Fitting a helical minibinder to IscA

How can a small helical protein cover exposed hydrophobic side chains while satisfying the acidic groups and backbone atoms beside them? That is the problem at this site on IscA, an iron-binding protein of Fe-S cluster assembly from Bacillota. All structures and binding effects here are computed, and only experiments could confirm them.

Target sequence: MIVITEKAINFLNKKGRREVIIEYPEYRASCECAFVQVPEIFAKKPKTEENYCKTVVDGVEVFLSKQVALPAENDVTIDLDSFLGIKSLTVSGFKSED

Starting binder: SNMLRKMAQYMRQVLVYLVEDKGIKKKKDVEKWLEKYRYKIYLEMLRKFGLSIKNKEFKILFERFMKNNLPSMLAYFEYLLQ

In silico complex, binder last:
């Protein structure tokens, strides 16, 4: 199940956004890199919906890439994080995240 | 490890900021920004992990992480520009 925190909802409302994409970004990372193989979240509409499964969570349209498998035994959480004062959506709960 | 993955997550957040808010378009300018703000990034990571500035093991890990992962950060930056 996908859940979204109040902080994340408020952030999306402030930006005037109601859509998010969860997918594996397509870029080439080195094999030594901690930058590999995790789903990421972006506050945007998909260009086409064919590669996504759409669900609505608390009024937010969540476009989950068909390549991203939801875990069977726990929730996936959409949250808000801050680093250097930069606010960013995060997604967690995929098997290797915690 | 979870720590290295979280460090990468923070740097992805920084790279999005550099593209979307600072409007940076060149890899060279990303490298300059990262070098200029390297110490601030280090201090913020200490804070996120609840670590003391006296933690020499984290200092070594951070220096290695930034060096080894620069190519991947630049690749992610290029992905964001598409």
């Amino acid at each position: 199940m996908i859940v979204i925190t109040e902080k994340a909802i408020n952030f999306l409302n402030k930006k005037g956004r109601r859509e998010v994409i969860i997918e594996y970004p397509e870029y080439r990372a080195s094999c030594e890199c901690a930058f590999v193989q995790v789903p990421e979240i972006f506050a945007k509409k998909p260009k086409t919906e064919e590669n996504y499964c759409k669900t609505v969570v608390d009024g937010v349209e969540v476009f989950l890439s068909k390549q991203v498998a939801l875990p069977a035994e726990n929730d996936v959480t959409i949250d808000l994080d801050s680093f250097l004062g930069i606010k960013s959506l995060t997604v967690s709960g995929f098997k290797s995240e915690d | 490890s979870n720590m290295l993955r979280k460090m990468a997550q923070y740097m992805r957040q920084v790279l999005v900021y550099l593209v979307e808010d600072k409007g940076i378009k060149k890899k060279k300018d990303v490298e300059k920004w990262l070098e200029k703000y390297r110490y601030k990034i280090y201090l913020e990571m200490l804070r996120k992990f609840g670590l003391s500035i006296k933690n020499k093991e984290f200092k070594i890990l951070f220096e290695r992480f930034m060096k080894n992962n620069l190519p991947s950060m630049l690749a992610y930056f290029e992905y964001l520009l598409q």

The binder's first and second helices surround target F83, its first and third flank target F35, and the third continues past target P25 and Y27. This design is the current lead until a variant outperforms it.

What does R47->I do in the second helix?

Prediction: The replacement is predicted to be neutral. Neither side chain keeps contact with IscA, which may be why removing the charge matters little.

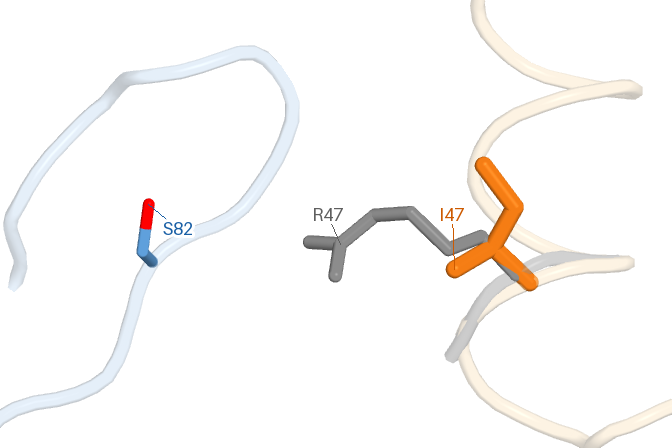
R47->I near target S82, with the old side chain gray, the new one orange and target residues blue. Throughout, dashed lines are the polar contacts of just the one model drawn; the description keeps to bonds found in a majority of the models.

How does Y10->A + E44->Q + K48->R + Y76->W fare?

Prediction: The modelled interaction gets much weaker. Binder A10 still touches target F83 and R48 preserves lysine's contacts, but Q44 loses the hydrogen bond to the target's L84 backbone. Binder W76 loses contact with target Y27 and the hydrogen bond to E40. Either missing bond could contribute.

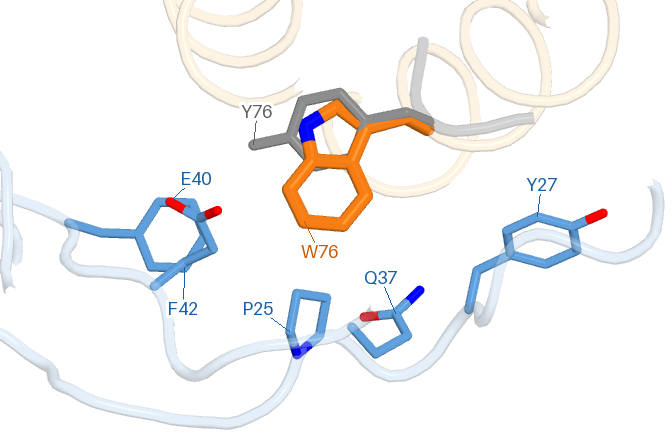
Y76->W among target P25, Y27, E40 and F42.

What follows from Q9->K in the first helix?

Prediction: Predicted binding is improved, and this variant becomes the current lead. Glutamine only grazes target T90 and lysine has no lasting partner, so contacts do not explain the gain. Longer-range attraction to the acidic surface is one possibility.

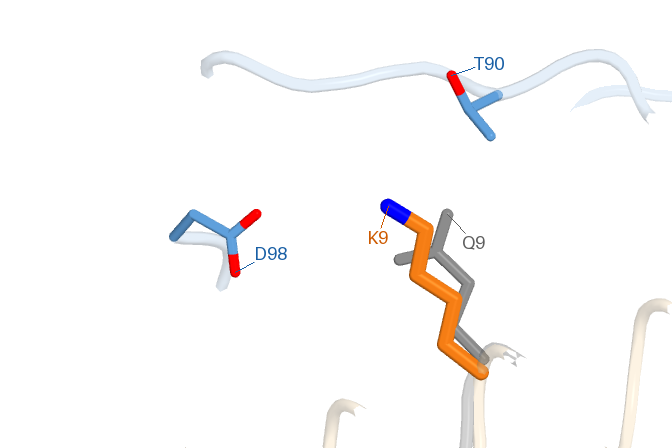
Q9->K near target T90 and D98.

What about N68->E in the third helix?

Prediction: Predicted binding is essentially unchanged. Asparagine rests against target E32, and glutamate puts a like charge nearby, apparently at little cost.

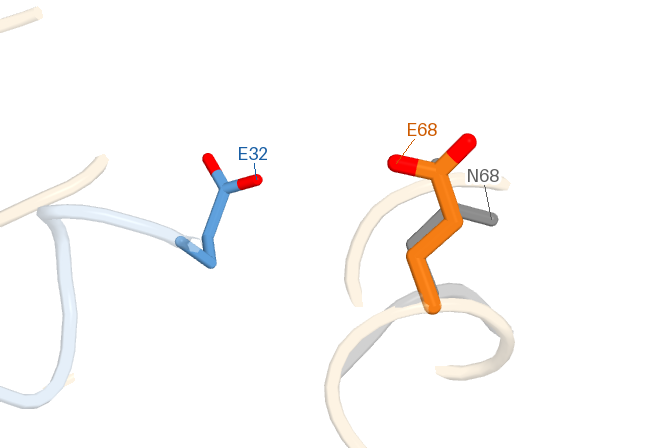
N68->E beside target E32.

How does Y76->L affect the interface?

Prediction: It is predicted to impair binding severely. Leucine retains contact with target Y27 but loses P25 and E40, while binder V16 gains contact with target F42. Tyrosine probably suits this spot because its ring spans the surface and its hydroxyl hydrogen-bonds to target E40, a bond also missing with tryptophan.

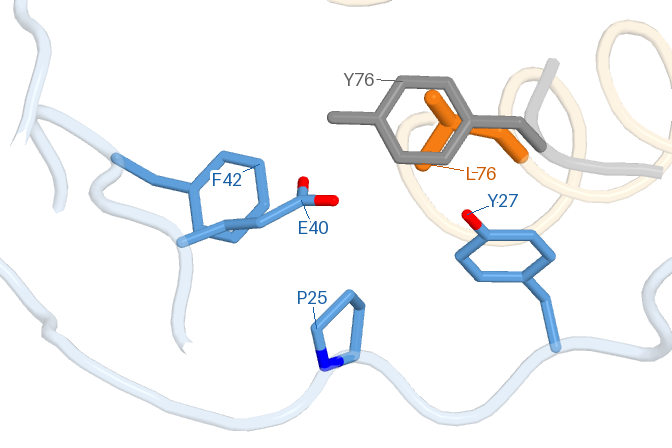
Y76->L with target P25, Y27, E40 and F42.

What happens with E44->D + A75->P?

Prediction: Predicted binding is greatly reduced. Binder D44 keeps glutamate's contacts and P75 meets target Y27, but the binder shifts, and its A8 leaves target A34 and F35. Proline may distort the third helix, though the pair does not isolate its effect.

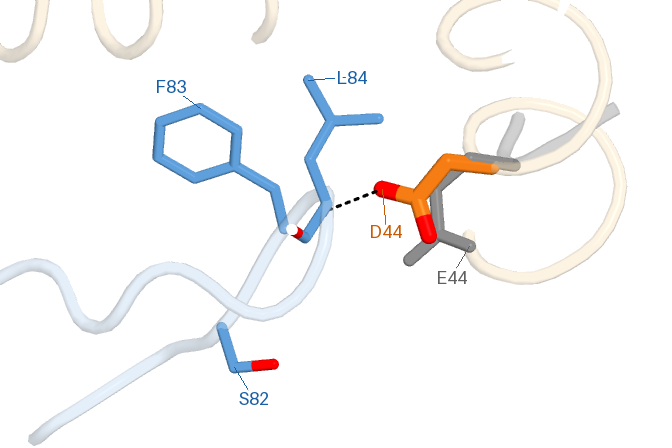
E44->D beside target S82, F83 and L84.

What comes of R5->Q + A8->V + K9->I + M45->V?

Prediction: The modelled interaction gets weaker. Binder Q5 and V45 keep their positions' contacts, and I9 skims target V36. At position 8, valine meets target C33 and V36 instead of A34 and F35, while binder F65 and N69 also lose target F35. The added bulk may displace this loop, although losing binder K9 could matter too.

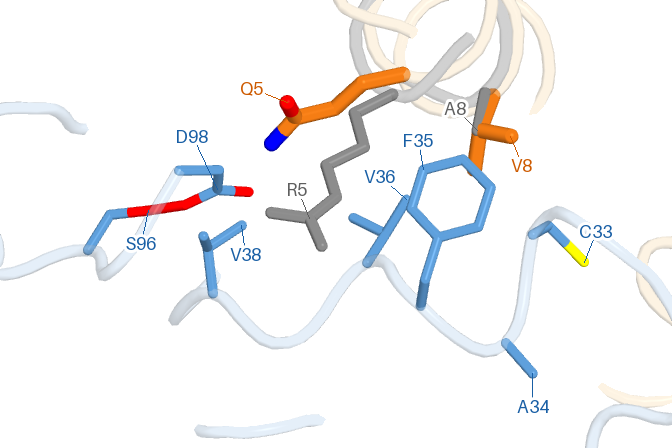
R5->Q + A8->V along target C33, A34, F35 and V36.

How does L4->E, early in the first helix, perform?

Prediction: It is predicted to be neutral. Contact with target A34 fades, and binder R12 no longer lies snugly against target E40, suggesting some tolerance for looser packing.

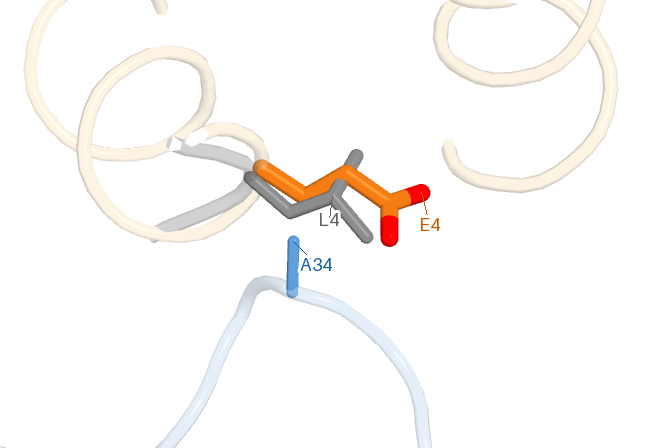
L4->E next to target A34.

What is the effect of K9->E + Q13->Y + K26->D + N68->E?

Prediction: Predicted binding is about unchanged. Binder Y13 keeps the hydrogen bond to target D81 and spreads onto S82, F83 and T90. However, binder E9 and E68 approach like charges on target D81 and E32, respectively, while binder D26 sits in a loop without a partner. Gains and penalties may cancel.

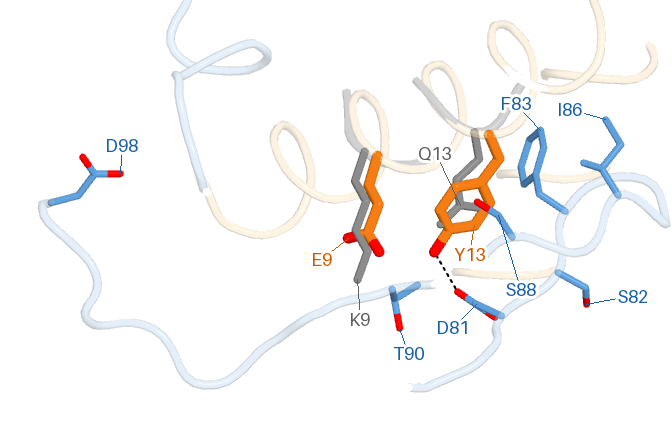
Q13->Y + K9->E near target D81, F83, S88 and T90.

What does Q13->E + E44->T do?

Prediction: The pair is predicted to be strongly deleterious, and no reliable bound arrangement emerges. Glutamate might repel target D81, where glutamine offers a hydrogen bond, and threonine may be too short to reach the target's L84 backbone.

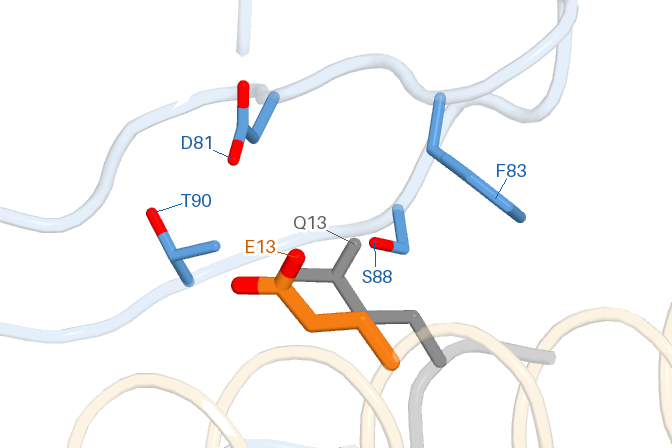
Q13->E with target D81, F83, S88 and T90.

How does the interface respond to A8->E?

Prediction: The modelled interaction gets far weaker. Alanine nestles against target A34 and F35, whereas glutamate finds no stable contact, and binder F65 loses those same residues. A larger, charged side chain seems a poor fit for this close, nonpolar patch.

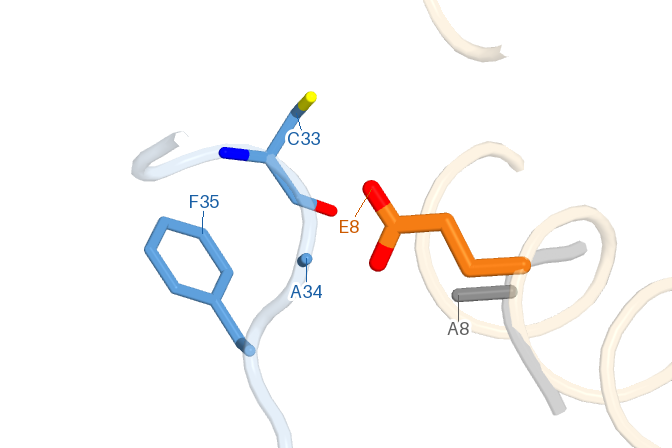
A8->E beside target C33, A34 and F35.

What results from Q13->L + K40->R?

Prediction: Predicted binding is reduced. Leucine lies against target S82, F83, I86 and S88 but cannot hydrogen-bond to D81. Binder position 40 only brushes target L84 either way, making the lost bond the likelier, though unproven, cause.

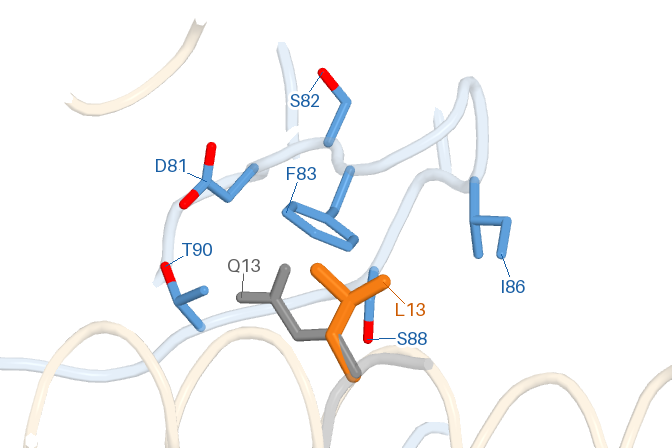
Q13->L among target D81, S82, F83, I86 and S88.

What about A75->D in the third helix?

Prediction: It is predicted to impair binding. Both side chains have only marginal contact with target Y27 and R28, but binder S72 loses its hydrogen bonds to target S30. Aspartate may unsettle the neighbouring target loop.

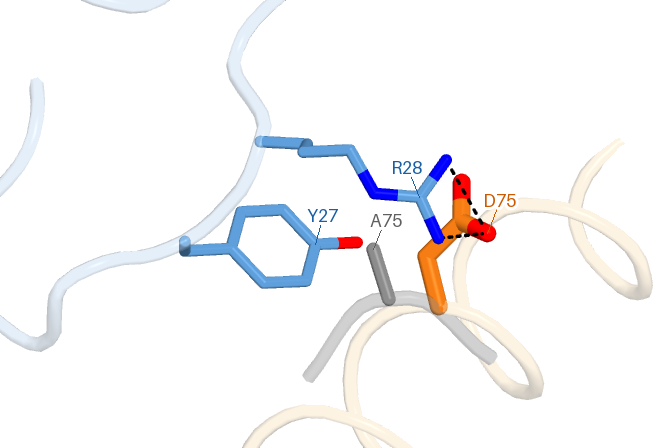
A75->D near target Y27 and R28.

How does R5->K + K6->R fare?

Prediction: The swap is predicted to be neutral. Binder position 5 still touches target V36, position 6 still lacks a partner, and both remain positive.

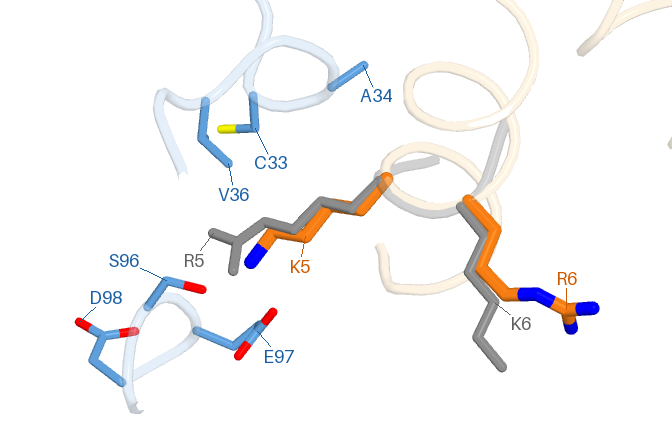
R5->K + K6->R near target V36, S96, E97 and D98.

What happens with E44->F + K48->W?

Prediction: Predicted binding is sharply reduced. Both rings touch target F83, but the salt bridge to target D81 and the hydrogen bonds to the S82 and L84 backbone disappear. Binder V14 and I41 also lose target F83. Aromatic bulk appears unable to substitute for polar anchors here.

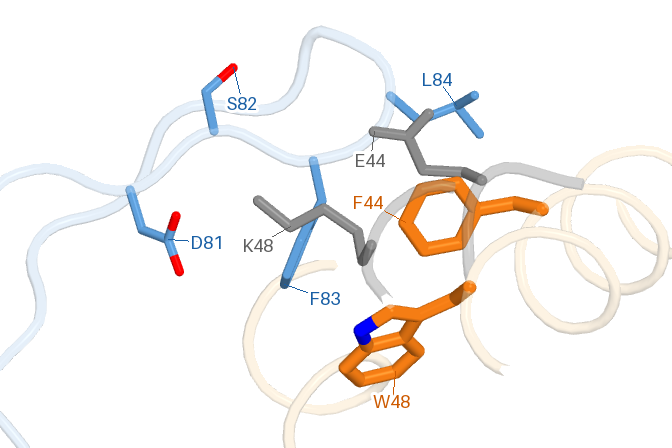
E44->F + K48->W along target D81, S82, F83 and L84.

What follows from V14->S + D21->N + I41->F + Y79->F?

Prediction: The set is predicted to be deleterious. Binder S14 scarcely reaches target F83, binder F41 still contacts it, and N21 stays at the fringe of target K15. Binder F79 lacks the hydroxyl that bonds to target E23. Elsewhere, binder E44 loses its backbone hydrogen bond and K48 its salt bridge, so the cost cannot be assigned to one replacement.

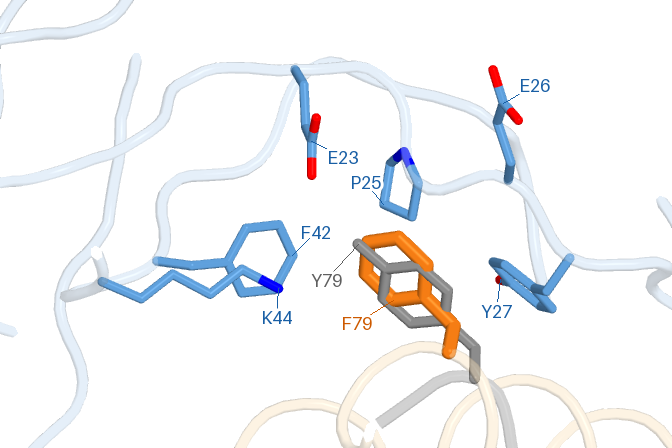
Y79->F beside target E23, P25, E26 and F42.

What does M45->D do in the second helix?

Prediction: It is predicted to impair binding greatly, leaving the binder's placement uncertain. Methionine helps enclose target F83, and burying a short, charged side chain against that ring is probably costly.

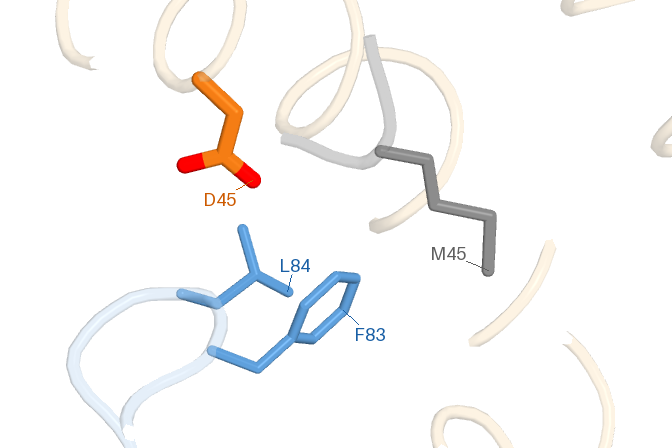
M45->D, overlaid on the current lead's pose, near target F83 and L84.

How does Q13->Y + V16->K perform?

Prediction: The modelled interaction gets stronger, and both replacements enter the current lead. Tyrosine preserves the hydrogen bond to target D81 and contact with S88 while reaching F83 and T90. Where valine has no lasting contact, lysine lies along target F42 and hydrogen-bonds to the target's I41 backbone. Each combines packing with a polar bond, so either or both may help.

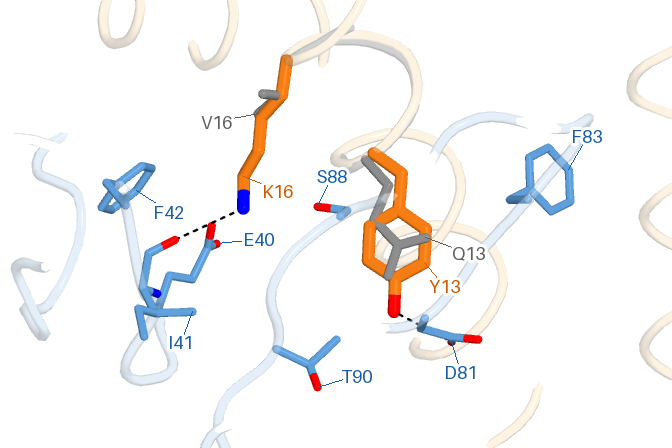
Q13->Y + V16->K with target I41, F42, D81, F83, S88 and T90.

What is the effect of R12->K + K22->E + E63->D + N68->E?

Prediction: The set is predicted to be beneficial and is carried forward whole. Binder K12 retains arginine's contact with target F35 and salt bridge to E40, while binder positions 22 and 63 remain without partners. Binder position 68 gives up a hydrogen bond to target E32 and now grazes target S30. These contacts offer no clear reason for the gain.

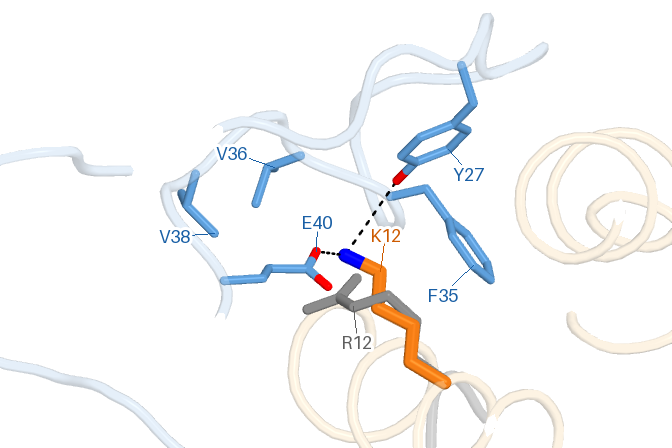
R12->K among target Y27, F35, V38 and E40.

The best design overall carries Q9->K + R12->K + Q13->Y + V16->K + K22->E + E63->D + N68->E. Its predicted binding is greatly improved over the start, and its interface is modelled with confidence.

Final binder: SNMLRKMAKYMKYVLKYLVEDEGIKKKKDVEKWLEKYRYKIYLEMLRKFGLSIKNKEFKILFDRFMKENLPSMLAYFEYLLQ

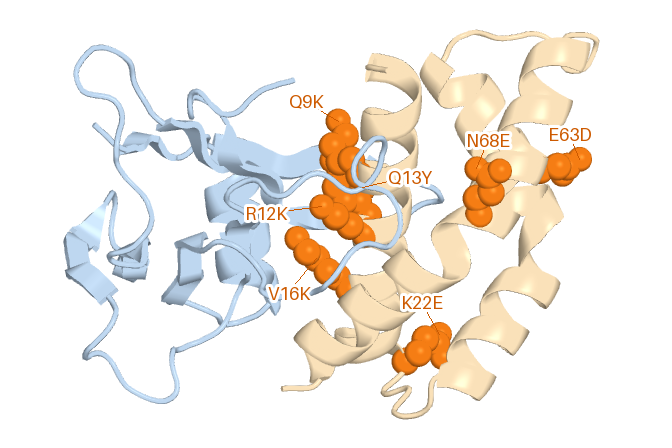
The final complex, with IscA pale blue, the binder pale orange and side chains that differ from the start as orange spheres.

Around target F83, the predictions favor a hydrophobic enclosure of binder Y10, V14, I41 and M45, bordered by polar anchors: binder E44 to the target backbone, and binder K48 and Y13 to target D81. At target A34 and F35, they favor a small alanine at binder position 8 with F65 alongside, while binder S72 holds target S30.

Across target E40 to F42, the preferred partners are a positive side chain at binder position 12, a lysine at 16 (tested together with Y13), and tyrosines at 76 and 79, with the clearest evidence for 76. The predictions argue against acidic residues at binder positions 8, 45 and 75 and, more tentatively, against proline in the third helix or trading an anchoring hydrogen bond for hydrophobic bulk.